# Mutations at the interface between a minibinder and methionyl-tRNA formyltransferase

The target was methionyl-tRNA formyltransferase from Pseudomonadota, the enzyme that formylates the methionine on initiator tRNA. The site comprised an arginine-rich stretch, neighbouring loops and a helical patch.

Target sequence: MTAPLRIIFAGTPEFAATSLASLLKTSHDIVAVYTQPDRPAGRGRKLTASPVKQLALEHNLPVIQPLSLKTESAQAELADFNADLMIVVAYGLILPKIVLDTPRFGCINVHASLLPRWRGAAPIHRALLAGDQETGITIMQMDVGLDTGNMLCKSTTPIYDTDTSQSLHDRLAALGAETLLQSLDQLAEALG

Starting binder, 64 residues: QSYYDDFFSFPKLKGDILYFFFIEEEDGEIYYAMVAVNEDGKVVEEIEYESLEELDEALEEFLQ

Folding the sequences together gives this model.
Amino acid sequence: MTAPLRIIFAGTPEFAATSLASLLKTSHDIVAVYTQPDRPAGRGRKLTASPVKQLALEHNLPVIQPLSLKTESAQAELADFNADLMIVVAYGLILPKIVLDTPRFGCINVHASLLPRWRGAAPIHRALLAGDQETGITIMQMDVGLDTGNMLCKSTTPIYDTDTSQSLHDRLAALGAETLLQSLDQLAEALG
Amino acid sequence: QSYYDDFFSFPKLKGDILYFFFIEEEDGEIYYAMVAVNEDGKVVEEIEYESLEELDEALEEFLQ
């Protein structure tokens, strides 16, 4: 018997929205969705809600869009959600130590590379540009360092000669969501 | 879909201008860019970079 977790989800691009969509099918409670501010997108440069924000609004979830998590007010707002866990997928803001320590079980990150390779930004794009023949998903507990926390599990995929950025992105987004749900089932059972 | 390969987006406020550094795909091509918007949401500056390395360098300089 696993108890539902109270989860803060943080993410911005379509890669992250795939994981949020999968989480919404579980018994876990998404108590808040953090995403970057709306930005100009496309050739018209129209202010556009992130894919994560669009999905959150469709499901009537609270959307929080701070410019920074380093201020006391942003940190207090986050703490008031009383989350068990924060799940971070391509969010793009720095999480200071006080934020990393605020959820009861800390923060986990879904990273689109086989860490330690391609720490940091744009791991999908970098793997493809380098001509890597494989990549994957790393689930890790977050630390103050850039992608240096404890690795919880990994899932791999080949990179095919016919891949484009879009095809690799879509395959990794699905793999990331699957790997995340497996990790959560294990975590929820262990805490049960 | 408007954020294909947009794992590198960084909103940073300097003065009253919000800066976004990002990777974006359109019609199978990858673009590396910075877009700055004012308080009214209007684009006041836009830079396209020739490579990921140039985007990284620009972001590093911006953060200093």
């Amino acid at each position: 018997m696993t108890a539902p977790l109270r989860i803060i989800f943080a993410g911005t691009p379509e890669f992250a929205a795939t994981s949020l969509a999968s989480l919404l099918k579980t018994s876990h409670d998404i108590v808040a969705v953090y995403t970057q501010p709306d930005r100009p997108a496309g050739r018209g440069r129209k202010l556009t809600a992130s894919p994560v924000k669009q999905l959150a609004l469709e499901h009537n979830l609270p959307v929080i869009q701070p410019l920074s998590l380093k201020t006391e007010s942003a940190q207090a707002e986050l703490a008031d959600f009383n989350a068990d866990l924060m799940i971070v997928v391509a969010y793009g803001l720095i999480l200071p130590k006080i934020v990393l320590d605020t959820p009861r079980f800390g923060c986990i990150n879904v990273h689109a590379s086989l860490l330690p390779r391609w720490r940091g930004a744009a791991p999908i794009h970098r793997a493809l540009l380098a001509g890597d023949q494989e990549t994957g998903i790393t689930i890790m507990q977050m630390d103050v360092g850039l992608d240096t926390g404890n690795m919880l599990c990994k899932s791999t995929t080949p990179i095919y000669d016919t891949d484009t950025s879009q095809s690799l992105h879509d395959r990794l987004a699905a793999l990331g969501a699957e790997t995340l749900l497996q990790s959560l089932d294990q975590l929820a059972e262990a805490l049960g | 879909q408007s954020y294909y390969d947009d794992f590198f987006s960084f909103p940073k406020l300097k003065g009253d201008i919000l800066y976004f550094f990002f990777i974006e795909e359109e019609d199978g091509e990858i673009y590396y860019a910075m877009v700055a918007v004012n308080e009214d949401g209007k684009v006041v500056e836009e830079i396209e970079y020739e490579s990921l390395e140039e985007l990284d360098e620009a972001l590093e300089e911006f953060l200093q």

All structures and binding outcomes described here were predicted by computation, and none was measured.

At the start, the binder's first strand ran past target Pro13 and Gln36, and its second faced the stretch from target Pro37 to Arg45. Its third strand and helix reached target His125 and Arg126. Each trial mutated the running best, initially this starting design.

## Aromatic and acidic side chains at the interface

In trial 1, the F7D/F20Q variant was predicted to engage the target less strongly than the running best did, and it was dropped. Binder Phe7 had rested against target Pro13, Phe15, Ile124 and His169, while binder Phe20 lay along target Pro37 to Pro40. The variant could not be placed reliably, but polar replacements plausibly gave up useful nonpolar contact at one or both positions.

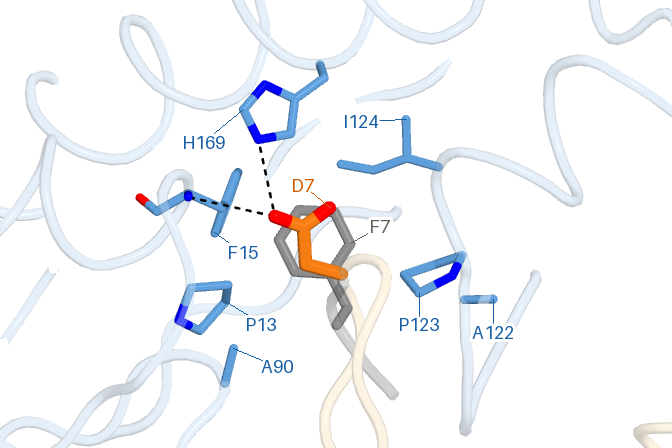
F7D near target Pro13, Phe15, Ile124 and His169, with the old side chain gray, the new one orange and target residues blue. In every panel, a dashed line is a polar contact in that particular model; only those that persist from model to model count as bonds in the text.

In trial 2, applying F10H and F22Y lowered predicted binding, and neither was kept. Binder Phe10 had only grazed target Gln36 and Gly92, whereas binder Phe22 leaned on target Arg39. Both mutations made a ring more polar, but without a dependable model of the complex the cause remained open.

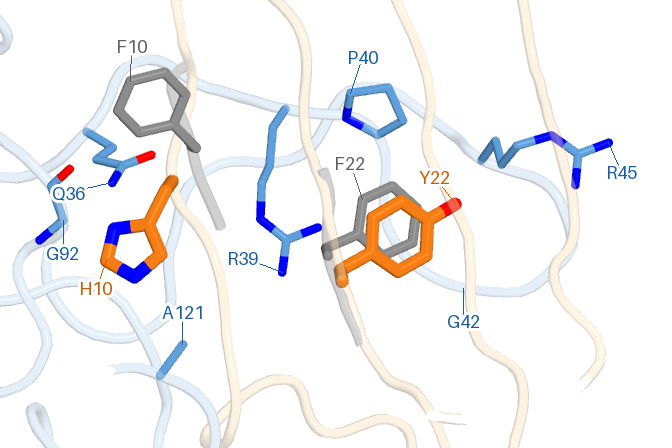
F10H and F22Y near target Gln36, Arg39 and Gly92.

According to the model, D5Y, D6Q and D56E in trial 3 likely had little net effect on binding, so the running best stood. Binder Asp5 had sat at the edge of the helical patch, and binder Asp6 and Asp56 had formed salt bridges with target Arg39 and Arg126, respectively. The new contacts were uncertain, and opposing effects could have cancelled.

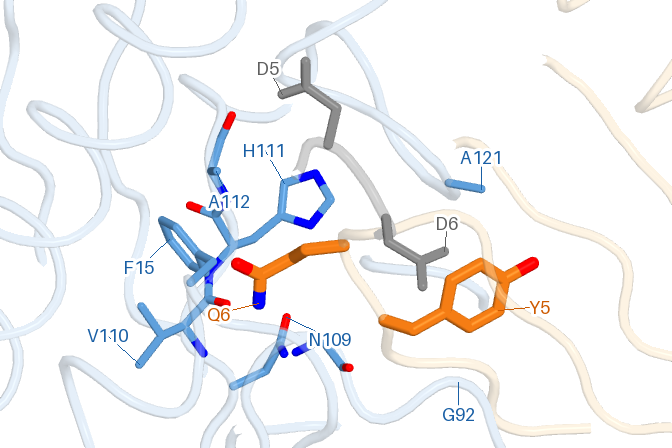
D6Q and D5Y laid onto the earlier design's pose, with target Phe15, Ala90, Gly92 and His111.

## The second strand and its neighbours

In trial 4, Y4V with F20W likely favored complex formation, and both were carried forward. Binder Trp20 retained the contacts with target Pro37 to Pro40 and also reached Gln36, while binder Val4 lost tyrosine's faint contact with target Gln166. Elsewhere, binder Phe7 gained target Ala122 and binder Phe8 left target Ala121. The broader ring of tryptophan was a plausible source of the gain, although it was not tested alone.

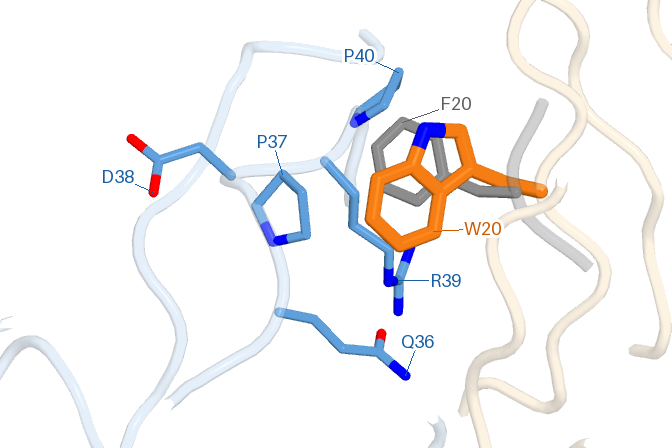
F20W beside target Gln36, Pro37, Asp38, Arg39 and Pro40.

Introducing E26H and D27Y in trial 5 gave tighter predicted binding and a new running best. Binder His26 settled against target Gly42, which glutamate had only brushed. In the adjoining binder loop, Tyr27 made no lasting contact, whereas Asp27 had formed a salt bridge with target Arg43. The binder also shifted, returning its Phe8 to target Ala121 and losing contacts with target Ala122 and Arg45, so no single interaction clearly explained the gain.

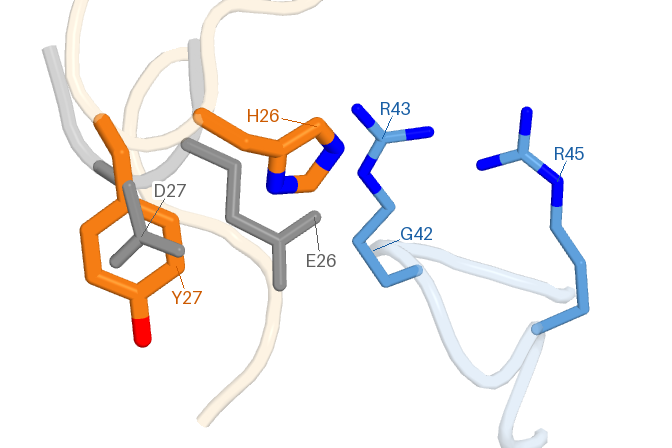
E26H and D27Y near target Gly42, Arg43 and Arg45.

In trial 6, the F7Q/F22E variant was predicted to engage the target far less strongly than the running best did, and it was discarded. Binder Phe7 had by then lain against target His125, and binder Phe22 against target Arg39 and Arg45. No reliable arrangement emerged for the variant. Glutamate might seem suited to those arginines, but any attraction apparently failed to make up for removing the two rings.

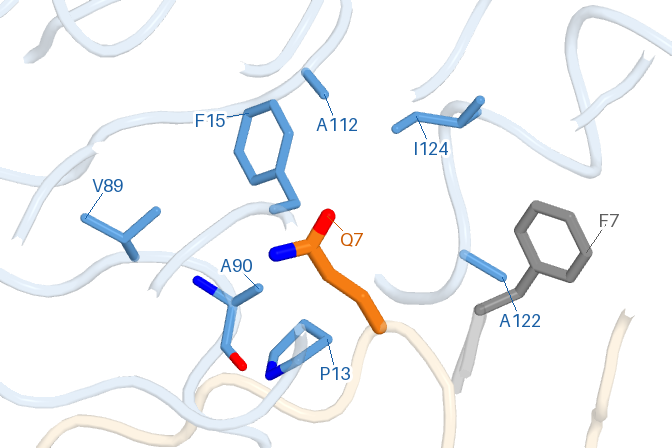
F7Q laid onto the earlier design's pose, with target Pro13, Phe15, Ala122 and Ile124.

With L18I and H26Y applied in trial 7, predicted binding stayed about flat, and neither was adopted. Binder Ile18 met target Leu67 as leucine had, and binder Tyr26 kept target Gly42 while adding Arg43. Both positions seemed to tolerate a related side chain, with no evident benefit from the added contact.

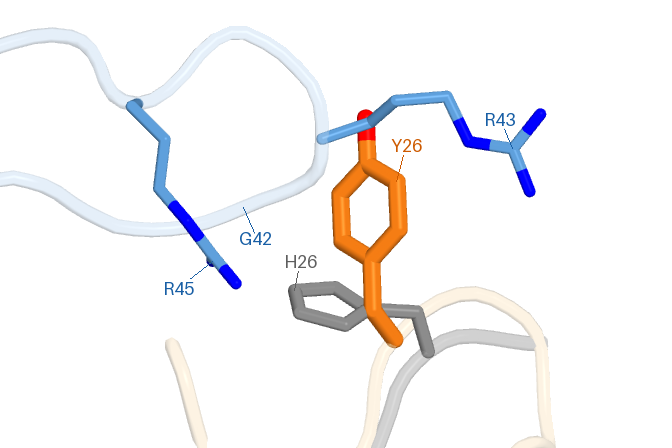
H26Y near target Gly42, Arg43 and Arg45.

The model indicated that I23H and E24R, in trial 8, likely diminished binding greatly, and they were rejected. Binder Ile23 had pressed against target His125. Binder Glu24 had formed salt bridges with target Arg39 and Arg45 and a hydrogen bond to the Gly42 backbone. The variant's placement was unresolved, but repulsion among arginines was a reasonable explanation, with a possible further cost from replacing isoleucine.

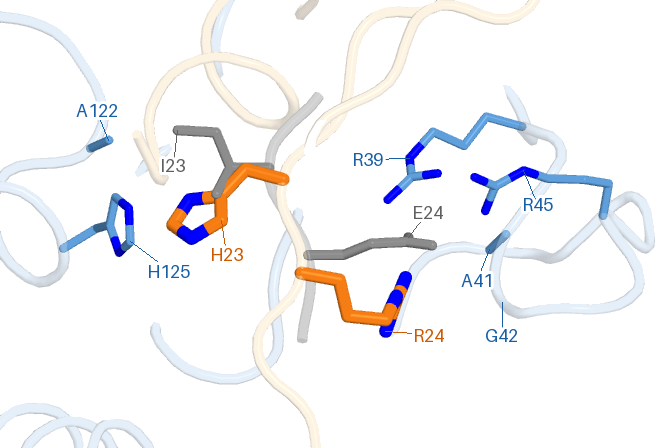
E24R and I23H laid onto the earlier design's pose, with target Arg39, Gly42, Arg45 and His125.

In trial 9, I23V with H26E likely disfavored complex formation by a wide margin, leaving the running best unchanged. The shorter binder Val23 scarcely reached target His125, while binder Glu26 stayed against target Gly42 and hydrogen-bonded to the Arg43 backbone. Binder Phe22 and Glu24 both lost contact with target Arg45. Poorer coverage of target His125 may have mattered, but could not be separated from the return to glutamate.

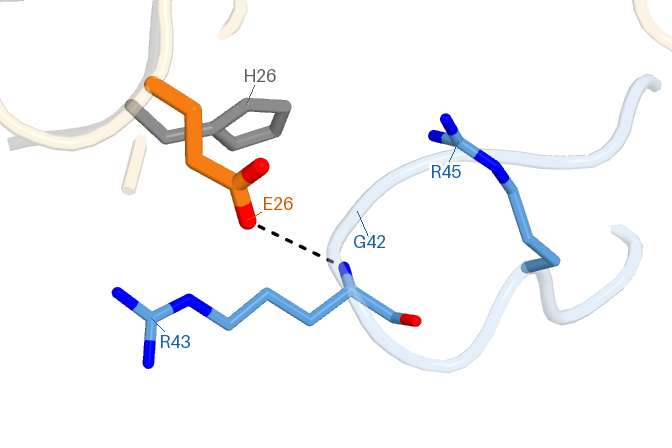
H26E near target Gly42, Arg43 and Arg45.

Introducing S9A, L18I and W20Y in trial 10 gave much looser predicted binding, and none was retained. Binder Ser9 had hydrogen-bonded to target Gln36 through both backbone and side chain, and binder Trp20 had covered target Gln36, Pro37 and Arg39. The new contacts could not be established. Because L18I, beside target Leu67, had been tolerated in trial 7, the missing serine hydroxyl and the smaller ring were the likelier causes.

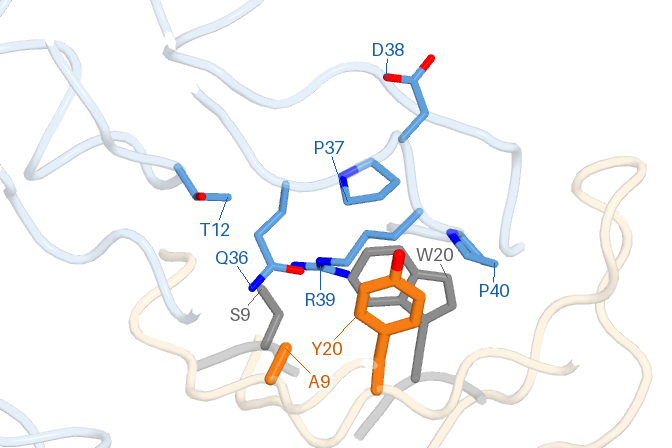
W20Y and S9A near target Gln36, Pro37 and Arg39.

## The first strand and the surfaces along it

In trial 11, the D5I/D6V variant was predicted to engage the target far more strongly than the running best did, and it took over. Binder Ile5 fitted against target Ser165, Gln166 and His169, a surface that aspartate had hardly reached. Binder Val6 gave up the salt bridge with target Arg39 and only skimmed that residue and Pro13.

Better nonpolar contact probably helped, as may the preference of both branched side chains for a strand. Simply removing the charges seemed insufficient, given trial 3. Binder Phe22 and Glu24 lost target Arg45 here too, suggesting that this loss alone did not explain trial 9.

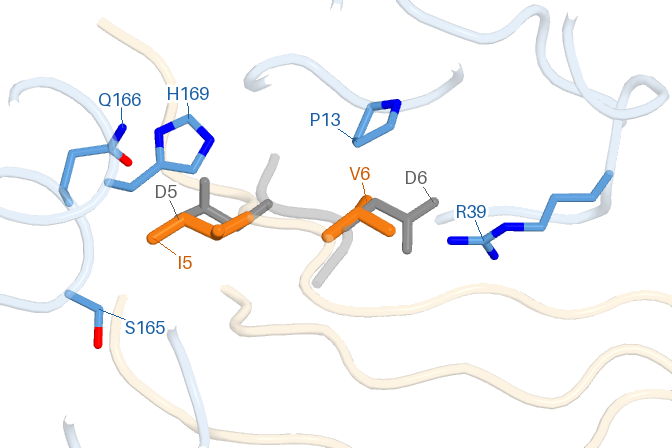
D5I and D6V near target Pro13, Arg39, Ser165, Gln166 and His169.

When V4Y, P11A and K12Y were applied in trial 12, predicted binding went up, and all three were carried forward. Binder Ala11 remained against target Gln36 and formed a backbone hydrogen bond with target Gly92, plausibly through the amide hydrogen that proline lacks. Binder Lys12 had placed a positive charge near target Lys70, whereas Tyr12 hydrogen-bonded to that lysine and lay against target Ile94. The restored binder Tyr4 made only marginal contact with target Gln166, so the other two mutations offered the more persuasive explanation.

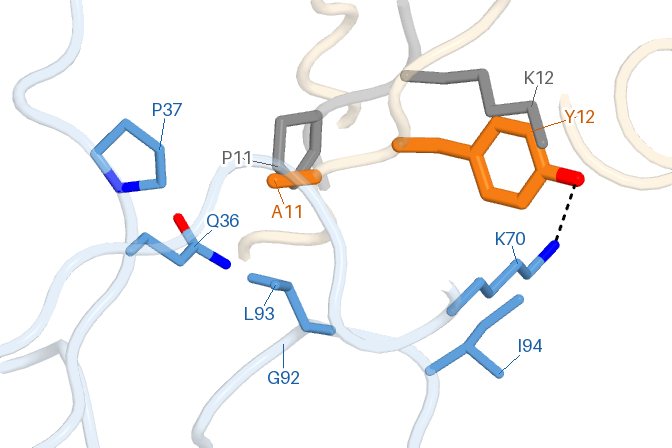
P11A and K12Y near target Gln36, Lys70, Gly92 and Ile94.

By the model's account, S9W and A11D in trial 13 likely diminished binding sharply, and they were set aside. Binder Ser9 and Ala11 had both sat against target Gln36, with the alanine also hydrogen-bonded to target Gly92. No trustworthy complex was obtained, but a bulky ring or a charged group could have disrupted this close approach.

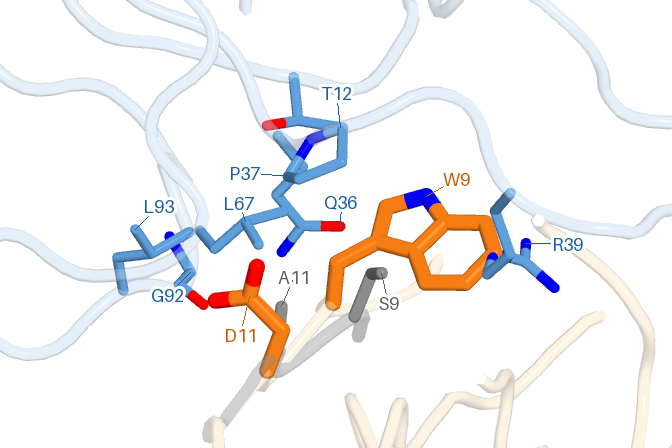
S9W and A11D laid onto the earlier design's pose, with target Gln36, Pro37, Gly92 and Leu93.

In trial 14, F10Y with E25L likely disfavored complex formation strongly, and the pair was dropped. Binder Phe10 had contacted target Ile94, but Tyr10 lay against target Gly92 and Ala121 instead. On the binder's second strand, Leu25 met target Gln166 in place of glutamate's hydrogen bond to target Ser165, and the contacts of binder Ile5 to Phe7 rearranged. The displaced ring, the lost hydrogen bond or both could have been responsible.

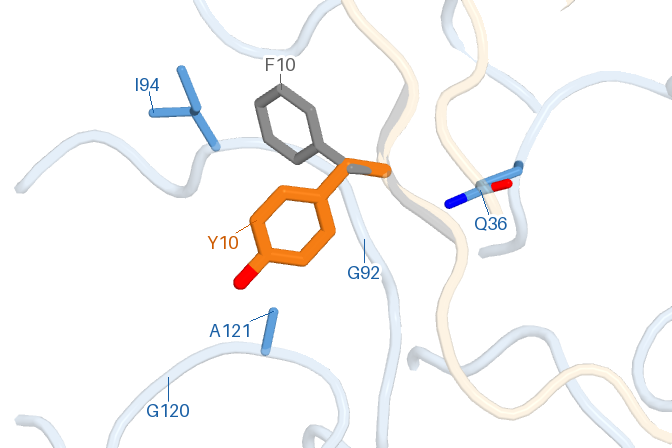
F10Y near target Gly92, Ile94 and Ala121.

Introducing I5D and E25L in trial 15 loosened predicted binding, and neither was kept. Binder Asp5 hydrogen-bonded to target Gln166, but gave up isoleucine's broader contact and approached the similarly charged target Asp170. Binder Leu25 again lacked the bond to target Ser165, and binder Phe7 moved from target Ile124 and His125 to Ser165 and His169. The result was consistent with a preference for isoleucine at binder position 5, although E25L may have contributed. The larger loss in trial 14, which shared E25L, suggested that F10Y carried its own cost.

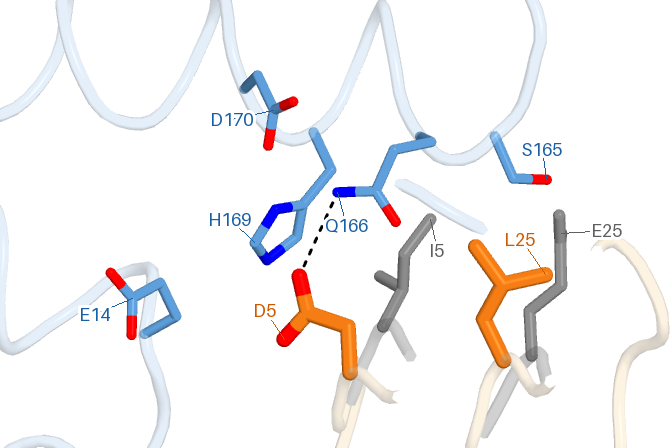
I5D and E25L near target Ser165, Gln166, His169 and Asp170.

In trial 16, the V6F/A11P variant was predicted to engage the target far less strongly than the running best did, and it was rejected. Binder Phe6 extended valine's contact with target Pro13 to Thr12 and Pro51. Binder Pro11 touched target Gln36 and Leu93 but lost the backbone bond to Gly92, while binder Phe7, Phe8 and Phe10 lost target Leu128, Ala122 and Ile94, respectively. The strand appeared less well seated, which either mutation could have caused.

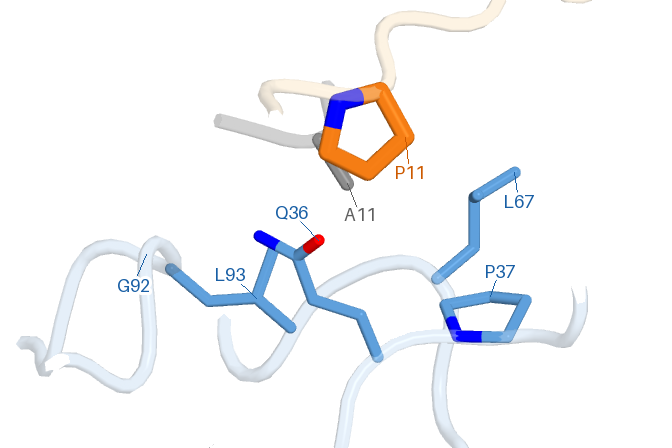
A11P near target Gln36, Gly92 and Leu93.

With A11P and Y12P applied in trial 17, predicted binding fell steeply, and the running best stood. Binder Ala11 had bonded to target Gly92, and binder Tyr12 had engaged target Lys70 and Ile94. The variant could not be positioned with confidence, but consecutive prolines removed both backbone amide hydrogens and the tyrosine ring, and probably distorted the strand.

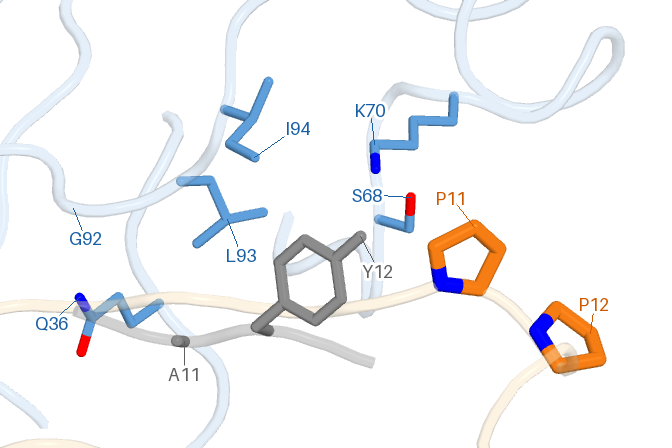
A11P and Y12P laid onto the earlier design's pose, with target Gln36, Lys70, Gly92 and Ile94.

## The whole interface

The best design overall came from trial 12 and was predicted to bind far better than the start. It carried D5I, D6V, P11A, K12Y, F20W, E26H and D27Y, with position 4 restored to tyrosine.

Final sequence: QSYYIVFFSFAYLKGDILYWFFIEEHYGEIYYAMVAVNEDGKVVEEIEYESLEELDEALEEFLQ

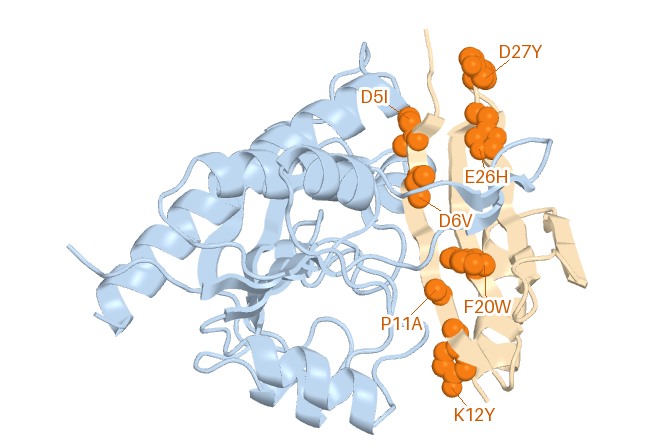
The final complex, with the target pale blue, the binder pale orange and side chains that differ from the start shown as orange spheres.

The predictions favored a closely fitted first strand, although grouped mutations left each positional preference an inference. On the binder, this meant branched nonpolar residues at positions 5 and 6, facing target His169 and Pro13, and phenylalanines at 7 and 10, facing target His125 and Ile94. Small binder residues at 9 and 11, serine and alanine, supplied hydrogen bonds to target Gln36 and Gly92, while binder Tyr12 suited target Lys70 and Ile94.

On the binder's second strand, the predictions favored tryptophan at 20 and phenylalanine at 22 around target Arg39, isoleucine at 23 against target His125, and glutamates at 24 and 25 for target Arg39 and Ser165. Histidine or tyrosine served at binder position 26, beside target Gly42. The predictions argued against more polar replacements for the binder's contacting phenylalanines, bulk or charge at its positions 9 and 11, proline at 11 or 12, and like charges near target Arg39, Lys70 or Asp170.